Nanobody substitutions against solanesyl diphosphate synthase

The target is solanesyl diphosphate synthase from Oscillatoriales.

Target sequence, possibly a single domain of the enzyme: MSAELAEDLYKYGRNIGLAFQIVDDILDFTGSTESLGKPAASDLKSGNLTAPTLFALAEKPFLETLIDREFAQDGDLEQAIALIQESSGIEKSRELAIHHAQVAVEHIKQLPPSESRQALVELGDYVVSRIY

Starting nanobody, numbered sequentially along the chain: QVQLQESGGGLVQPGGSLRLSCAASGTTSGLNNMGWYRQAPGKERELVASIILGEVLTYAESVEGRFTISRDNVKNTLYLQMNSLKPEDTAMYYCRDFLSGSWGQGTQVTVSS

Structure prediction before any mutation:
Amino acid sequence: MSAELAEDLYKYGRNIGLAFQIVDDILDFTGSTESLGKPAASDLKSGNLTAPTLFALAEKPFLETLIDREFAQDGDLEQAIALIQESSGIEKSRELAIHHAQVAVEHIKQLPPSESRQALVELGDYVVSRIY
Amino acid sequence: QVQLQESGGGLVQPGGSLRLSCAASGTTSGLNNMGWYRQAPGKERELVASIILGEVLTYAESVEGRFTISRDNVKNTLYLQMNSLKPEDTAMYYCRDFLSGSWGQGTQVTVSS
Repeated sequence: MSAELAEDLYKYGRNIGLAFQIVDDILDFTGSTESLGKPAASDLKSGNLTAPTLFALAEKPFLETLIDREFAQDGDLEQAIALIQESSGIEKSRELAIHHAQVAVEHIKQLPPSESRQALVELGDYVVSRIY
Repeated sequence: QVQLQESGGGLVQPGGSLRLSCAASGTTSGLNNMGWYRQAPGKERELVASIILGEVLTYAESVEGRFTISRDNVKNTLYLQMNSLKPEDTAMYYCRDFLSGSWGQGTQVTVSS
């Protein structure tokens, strides 16, 4: 295997992994089939700031207040989720996940055609399909 | 404890340039989630530019094409390059670390003939 192809495989793995991470972050706020479409907000509850929240913080200053007081007031968590959903945070996160999946597929397409290559291309489509 | 200190402000003529610096200490990340805000007299603080997740750069519409946010992870410093400055850019400029919620003390930029 050439050094160029090995680098393409590495970049596929890195980019597909980032896409998976961002998709999981999005589903924490929008809901998934497993959660029956209800947001779990598990990361927010545990104080872990992920992509949708980070983008939202740049737009929604009151979100910082809710996080800083650890949702101590009735309705704080629900309000924080609403602020994130009102922001562009989820859409910007979706765009970033799609970008990384596309970059991953571009790298794997440098390999010779094979059934394995096709499966890795299809994995890129699958990763982003979970957020539509 | 994240501590942020801005510098590089000053008096400049319209059309001029300044580069603001934000020295960070105590951070546990490589300045991946940072922003520059400004507050003009009598106005609310507004986001001017940001870096999100070390990759996504955002700019307020009023400064797009004129301001550039960047960082130097070796020096642990965030930058704001401000070109083609206008009188309406006059404000106190602050850097912010989104993850810690920390703010700097601010540096004044005054654009006047």

Every structure and every verdict on binding here comes from prediction, not measurement.

The first mutant is F98L, in the binder's CDR3, where Phe98 only grazes the target's Leu49, Leu57 and Glu64. F98L probably improves binding. The new leucine packs against the target's helical Leu54, which suggests that one well-seated hydrophobic contact is worth more than several glancing ones. This mutant becomes the baseline.

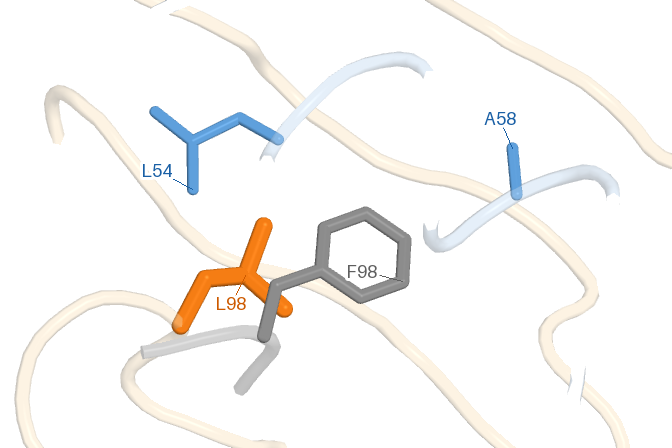
F98L beside the target's Leu54 and Ala58, with the old side chain in gray, the new one in orange and target residues in blue. The close-ups each come from a single predicted structure, whose polar contacts are dashed; the text counts only contacts that most of the models share.

G101K adds a side chain at a CDR3 glycine that has no stable contact with the target. Binding-wise, the G101K variant is predicted to be improved. Lys101 hydrogen-bonds to the backbone of the target's Gly47 and packs on its Leu49 and Ile67, although the binder's Leu53 loses contact with the target's Ala51. Lysine may suit this spot because its long carbon stem can lie on hydrophobic residues while its amine reaches a polar partner. G101K joins the baseline.

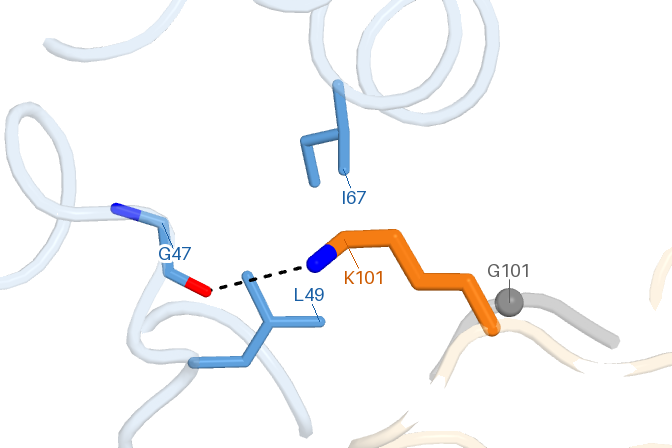
G101K with the target's Gly47, Leu49 and Ile67.

N33Y is in CDR1, where the binder's Asn33 lightly brushes the target's Leu54. Following N33Y, this binder is expected to bind the target much more weakly. No reliable pose emerges, so there are no new contacts to inspect. The site may be too confined for a tyrosine, or may depend on asparagine's compact polar amide. The baseline stays as it is.

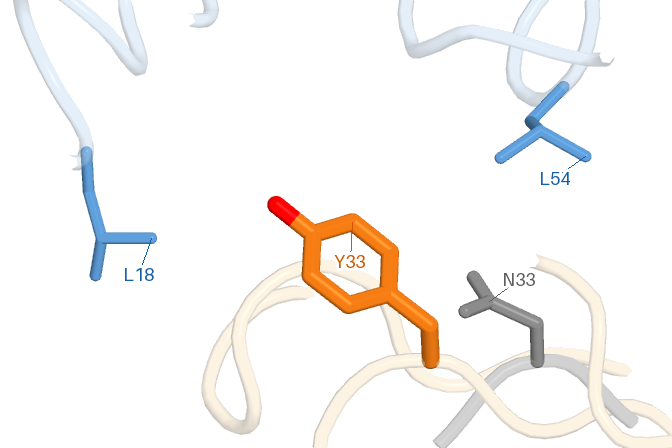
N33Y with the target's Leu18 and Leu54.

K101E reverses the charge of the binder's Lys101, which bonds to the backbone of the target's Gly47 and lies against Leu49 and Ile67. Variant K101E, modelled against the target, shows a large loss in affinity. The complex can no longer be placed with confidence. Glutamate cannot donate the hydrogen bond that lysine does, and it may be repelled by the target's Glu64 and Asp68, on the same stretch as Ile67. Lys101 stays.

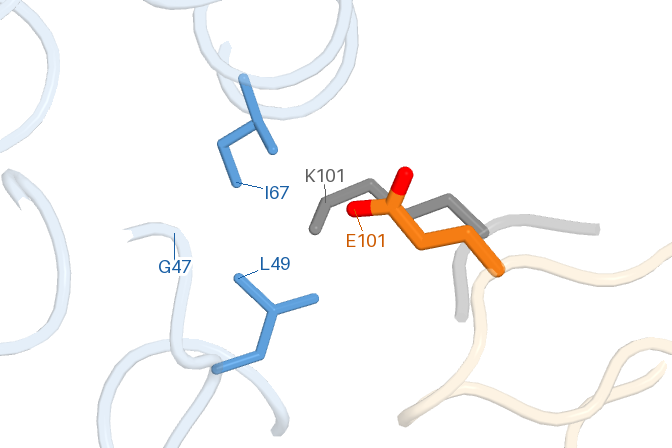
K101E with the target's Gly47, Leu49 and Ile67.

V56L lengthens a CDR2 side chain that packs on the target's Phe55 and Leu96. V56L probably impairs binding severely, and the prediction settles on no trustworthy pose. Both residues are hydrophobic, so shape is the likelier cause: the short, beta-branched valine may fit a space that leucine overfills. The baseline keeps Val56.

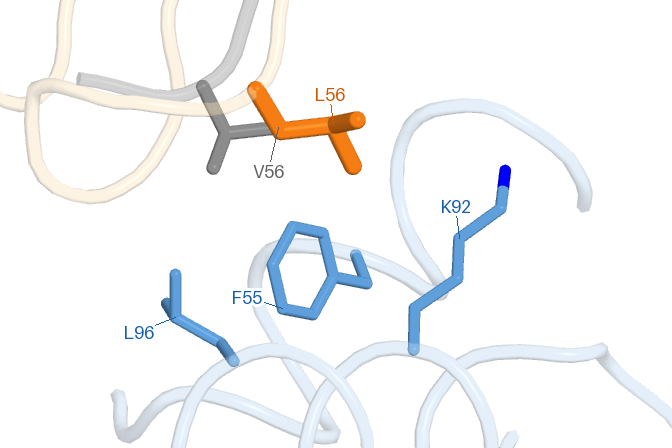
V56L with the target's Phe55, Lys92 and Leu96.

R96I replaces the binder's CDR3 arginine, which forms salt bridges with the target's Glu64 and Asp68. Binding-wise, the R96I variant is predicted to be badly impaired. It has no dependable binding mode. Isoleucine has neither the charge nor the reach to pair with these two helical carboxylates, and losing that anchor is the likely reason. Arg96 is retained.

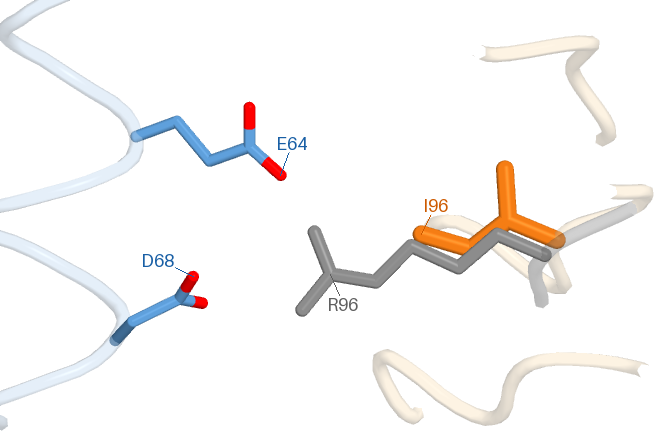
R96I with the target's Glu64 and Asp68.

L53F/L98W puts aromatic rings in two loops. In CDR2, the binder's Leu53 packs on the target's Leu96, and in CDR3, its Leu98 packs on the target's Leu54. Following L53F/L98W, this binder is predicted to bind the target far more strongly. Phe53 nestles among the target's Leu18, Ile22, Ala51, Leu54, Phe55 and Leu96, while Trp98 spans its Leu54, Leu57 and Ala58. The binder's Asn33 now packs on the target's Leu54, and the binder's Glu55 on the target's Leu96, but Lys101 gives up its contacts with the target's Gly47 and Leu49. Fuller burial of this hydrophobic helical surface plausibly explains the gain, though it cannot be divided between the two substitutions. Both enter the baseline.

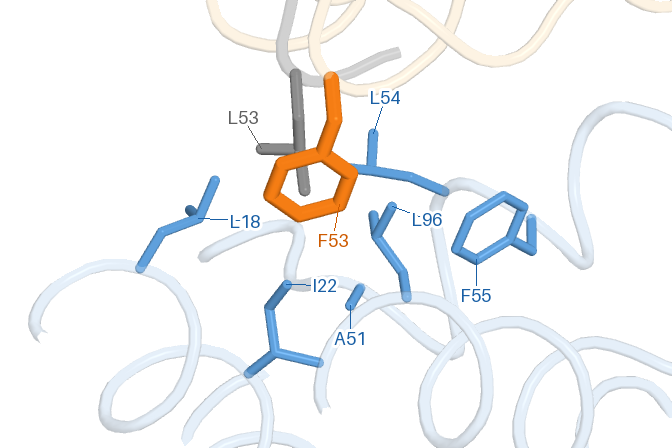
L53F with the target's Leu18, Ile22, Ala51, Leu54, Phe55 and Leu96.

N33L returns to the binder's Asn33, now packed against the target's Leu54. Variant N33L, modelled against the target, shows a steep drop in affinity. No credible pose is found, even though leucine looks like a natural partner for another leucine. Together with N33Y, this suggests that the position needs asparagine's compactness or polarity, perhaps to hold the binder's own loops in shape. The substitution is dropped.

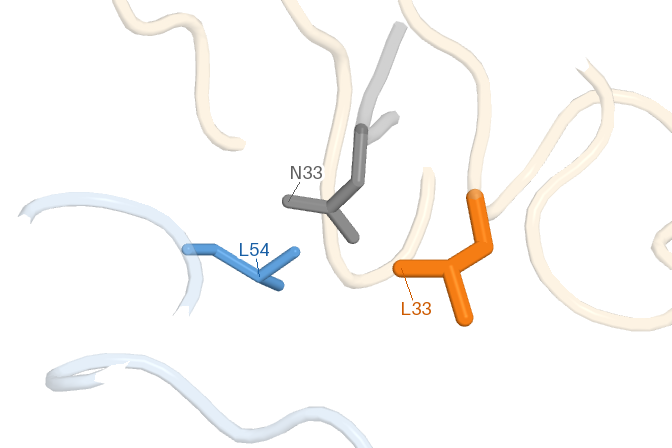
N33L with the target's Leu54.

T58M changes a CDR2 threonine that rests on the target's Ala58. T58M probably makes no real difference to binding. Methionine keeps that contact and extends to the target's Glu59 and Lys92. These charged residues may offer a nonpolar side chain little, so a wider footprint need not bring a benefit. The baseline keeps Thr58.

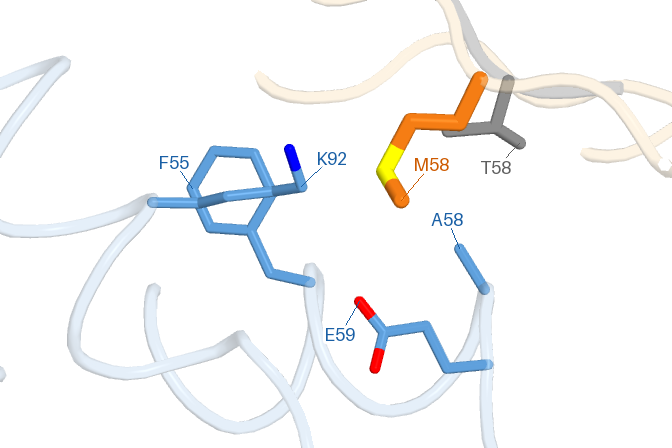
T58M with the target's Phe55, Ala58, Glu59 and Lys92.

L99V shortens the binder's Leu99, a CDR3 residue that packs on Leu49 in a target loop. Binding-wise, the L99V variant is predicted to be essentially unchanged. Valine makes only faint contact with Leu49, so close packing here seems to contribute little. With no gain, the substitution is not carried forward.

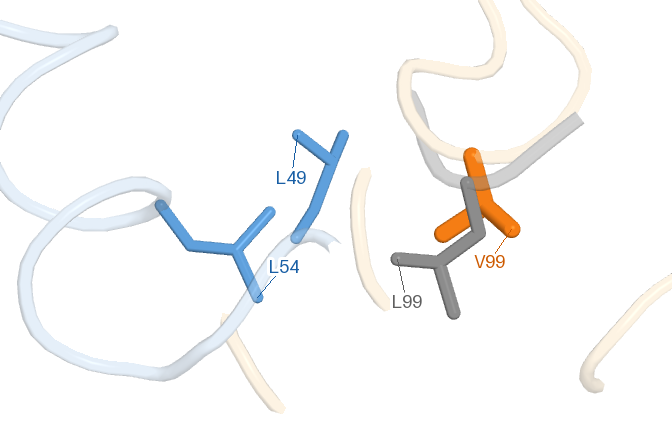
L99V with the target's Leu49 and Leu54.

F53G/W98Y alters the binder's Phe53, seated in the target's hydrophobic cluster around Leu18, Ile22 and Phe55, and its Trp98, which covers the target's Leu54, Leu57 and Ala58. Following F53G/W98Y, this binder is expected to bind the target far more weakly. Its position on the target becomes uncertain. Glycine would leave the cluster unfilled, and tyrosine offers a smaller ring, but the pair does not reveal how much either change matters alone. The baseline is unchanged.

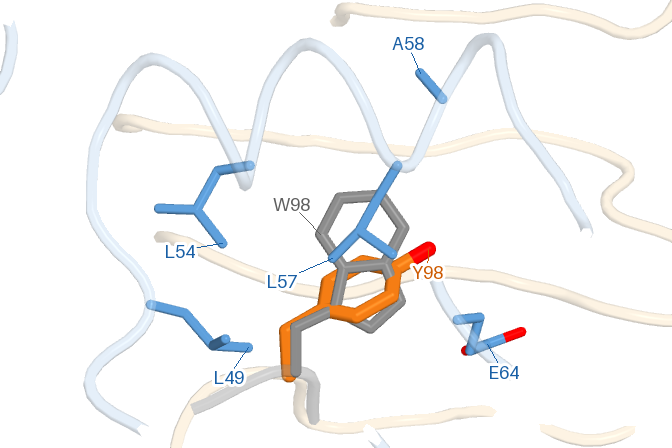
W98Y with the target's Leu49, Leu54, Leu57, Ala58 and Glu64, the variant overlaid on the earlier design's pose.

S50G/I52K changes two CDR2 residues: Ser50, which just reaches the target's Ala58, and Ile52, which packs on its Leu54 and Phe55. Variant S50G/I52K, modelled against the target, shows a loss in affinity. Gly50 makes no lasting contact, while Lys52 hydrogen-bonds to the backbone of the target's Leu49 and packs on Leu54 but not Phe55. The binder shifts, bringing its Glu44 and Glu46 onto the target's Pro61 and its Leu47 onto the target's Leu57. It loses the hydrogen bond from its Tyr37 to the target's Glu64, along with the packing of Asn33 on the target's Leu54 and of Phe53 on the target's Ala51. The new contacts apparently do not repay these losses, and neither substitution is kept.

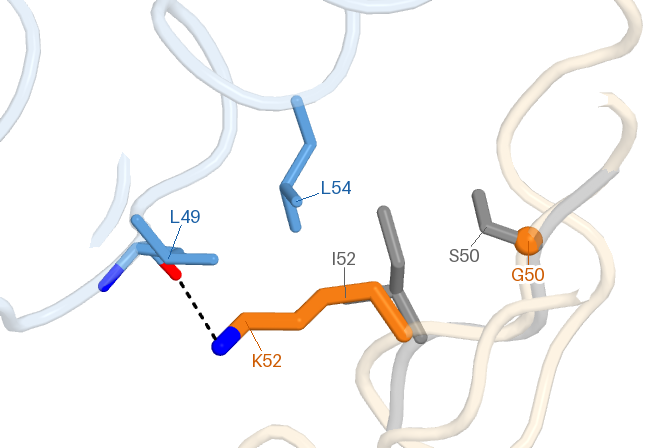
I52K and S50G with the target's Leu49 and Leu54, the old binder overlaid on the new pose.

I52M/F53M places methionine at neighboring CDR2 positions, where Ile52 lies on the target's Leu54 and Phe55 and Phe53 fills the adjoining hydrophobic cluster. I52M/F53M probably impairs binding greatly. The prediction yields no convincing complex. Methionine is hydrophobic but flexible, so the patch may need the firmer shape of the branched residue, the ring, or both. The baseline stands.

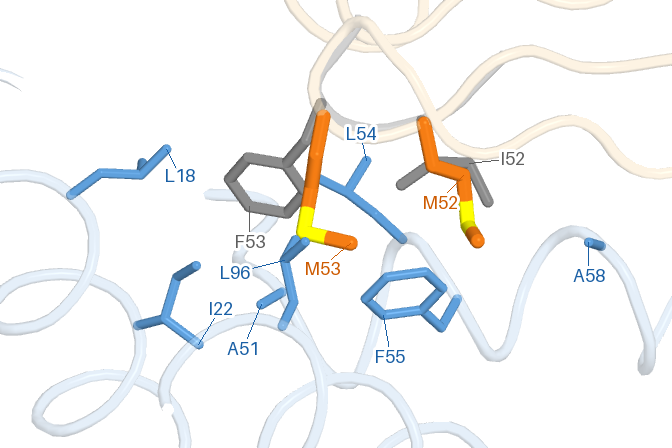
F53M and I52M with the target's Leu18, Ile22, Ala51, Leu54, Phe55, Ala58 and Leu96, the variant overlaid on the earlier design's pose.

S50H enlarges the binder's Ser50, which has only a marginal contact with the target's Ala58. Binding-wise, the S50H variant is predicted to be impaired. Histidine skims the target's Leu54 and Ala58 without packing on either. These contacts do not explain the loss, though a bulky polar ring may sit poorly beside a nonpolar surface. Ser50 stays.

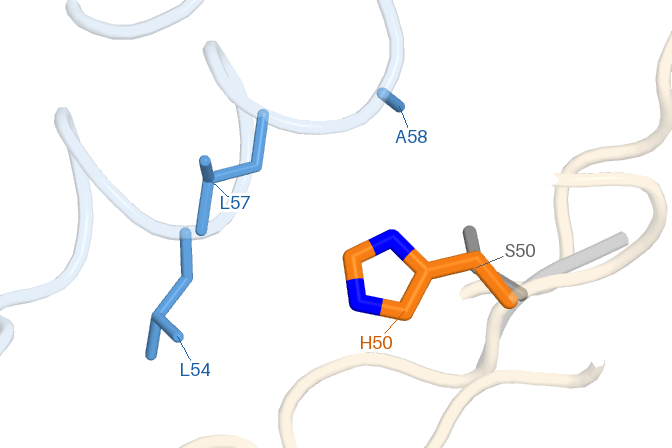
S50H with the target's Leu54, Leu57 and Ala58.

I52G/L99Y removes the CDR2 side chain that packs on the target's Leu54 and Phe55, and replaces the CDR3 leucine that lies on its Leu49. Following I52G/L99Y, this binder is expected to bind the target more weakly. Gly52 hardly meets the target's Leu54, Tyr99 packs on the target's Gly47, and the pose moves. The binder's Asn33 leaves the target's Leu54 to pack on Leu49 and hydrogen-bond to its backbone. The binder's Leu47 slides from the target's Ala58 to Leu57, and Phe53 loses the target's Ile22. Poorer coverage of the hydrophobic helices is a plausible cause, but neither substitution can be singled out. The pair is not adopted.

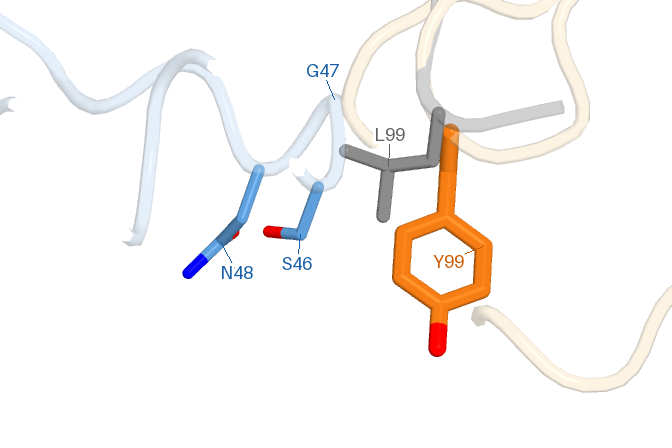
L99Y with the target's Ser46, Gly47 and Asn48, the old binder overlaid on the new pose.

F53G/W98K strips the binder's Phe53 ring from the target's hydrophobic cluster and swaps its Trp98, lying on the target's Leu54, Leu57 and Ala58, for lysine. Variant F53G/W98K, modelled against the target, shows a large loss in affinity. No pose can be assigned reliably. The mutant removes both rings and brings a charge to a nonpolar surface. It shares F53G with the earlier F53G/W98Y, so the glycine could account for both results, but it is never tested alone. The baseline is kept.

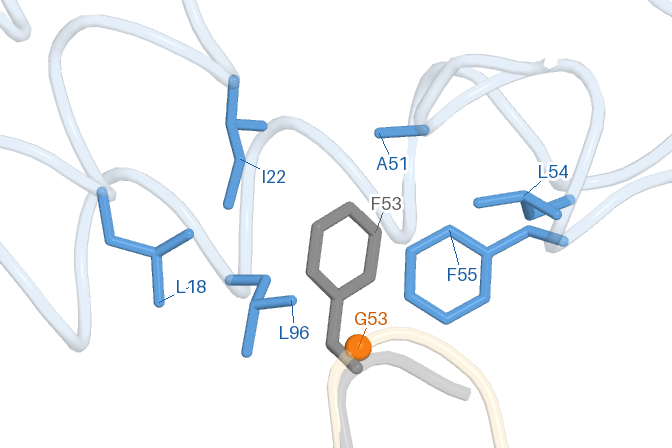
F53G with the target's Leu18, Ile22, Ala51, Leu54, Phe55 and Leu96, the variant overlaid on the earlier design's pose.

The best design overall is the baseline reached with L53F/L98W, which differs from the start by L53F/F98W/G101K. Its interface is modelled with confidence, and it is predicted to bind far better than the starting nanobody.

Final sequence: QVQLQESGGGLVQPGGSLRLSCAASGTTSGLNNMGWYRQAPGKERELVASIIFGEVLTYAESVEGRFTISRDNVKNTLYLQMNSLKPEDTAMYYCRDWLSKSWGQGTQVTVSS

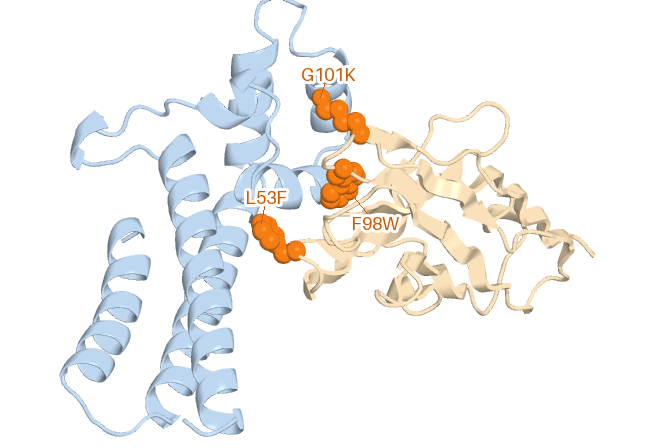
The whole final complex, with the target in pale blue, the binder in pale orange and the side chains that differ from the start as orange spheres.

The predictions favor a binder that covers the target's hydrophobic helical surface around Leu54 and Phe55 with closely fitting side chains. On the binder, that means phenylalanine at 53 and tryptophan at 98, supported as a pair, with branched Ile52 and Val56 alongside and the small polar Asn33 and Ser50 left in place. They also favor a positive Arg96 facing the target's Glu64 and Asp68. The binder's Tyr37 and Glu55 add hydrogen bonds to the target's Glu64 and His100, and its Leu47 packs on the target's Ala58, though none of these is varied. Lysine at binder position 101 helps when introduced, but has no steady contact in the final model. Binder positions 58 and 99 tolerate methionine and valine without gain.

The predictions disfavor an acid at binder position 101, loss of the charge at 96, tyrosine or leucine at 33, histidine at 50, leucine at 56, and the combinations that put glycine or a flexible side chain at 52 or 53. Against this target, added hydrophobicity appears to help only where the shape fits.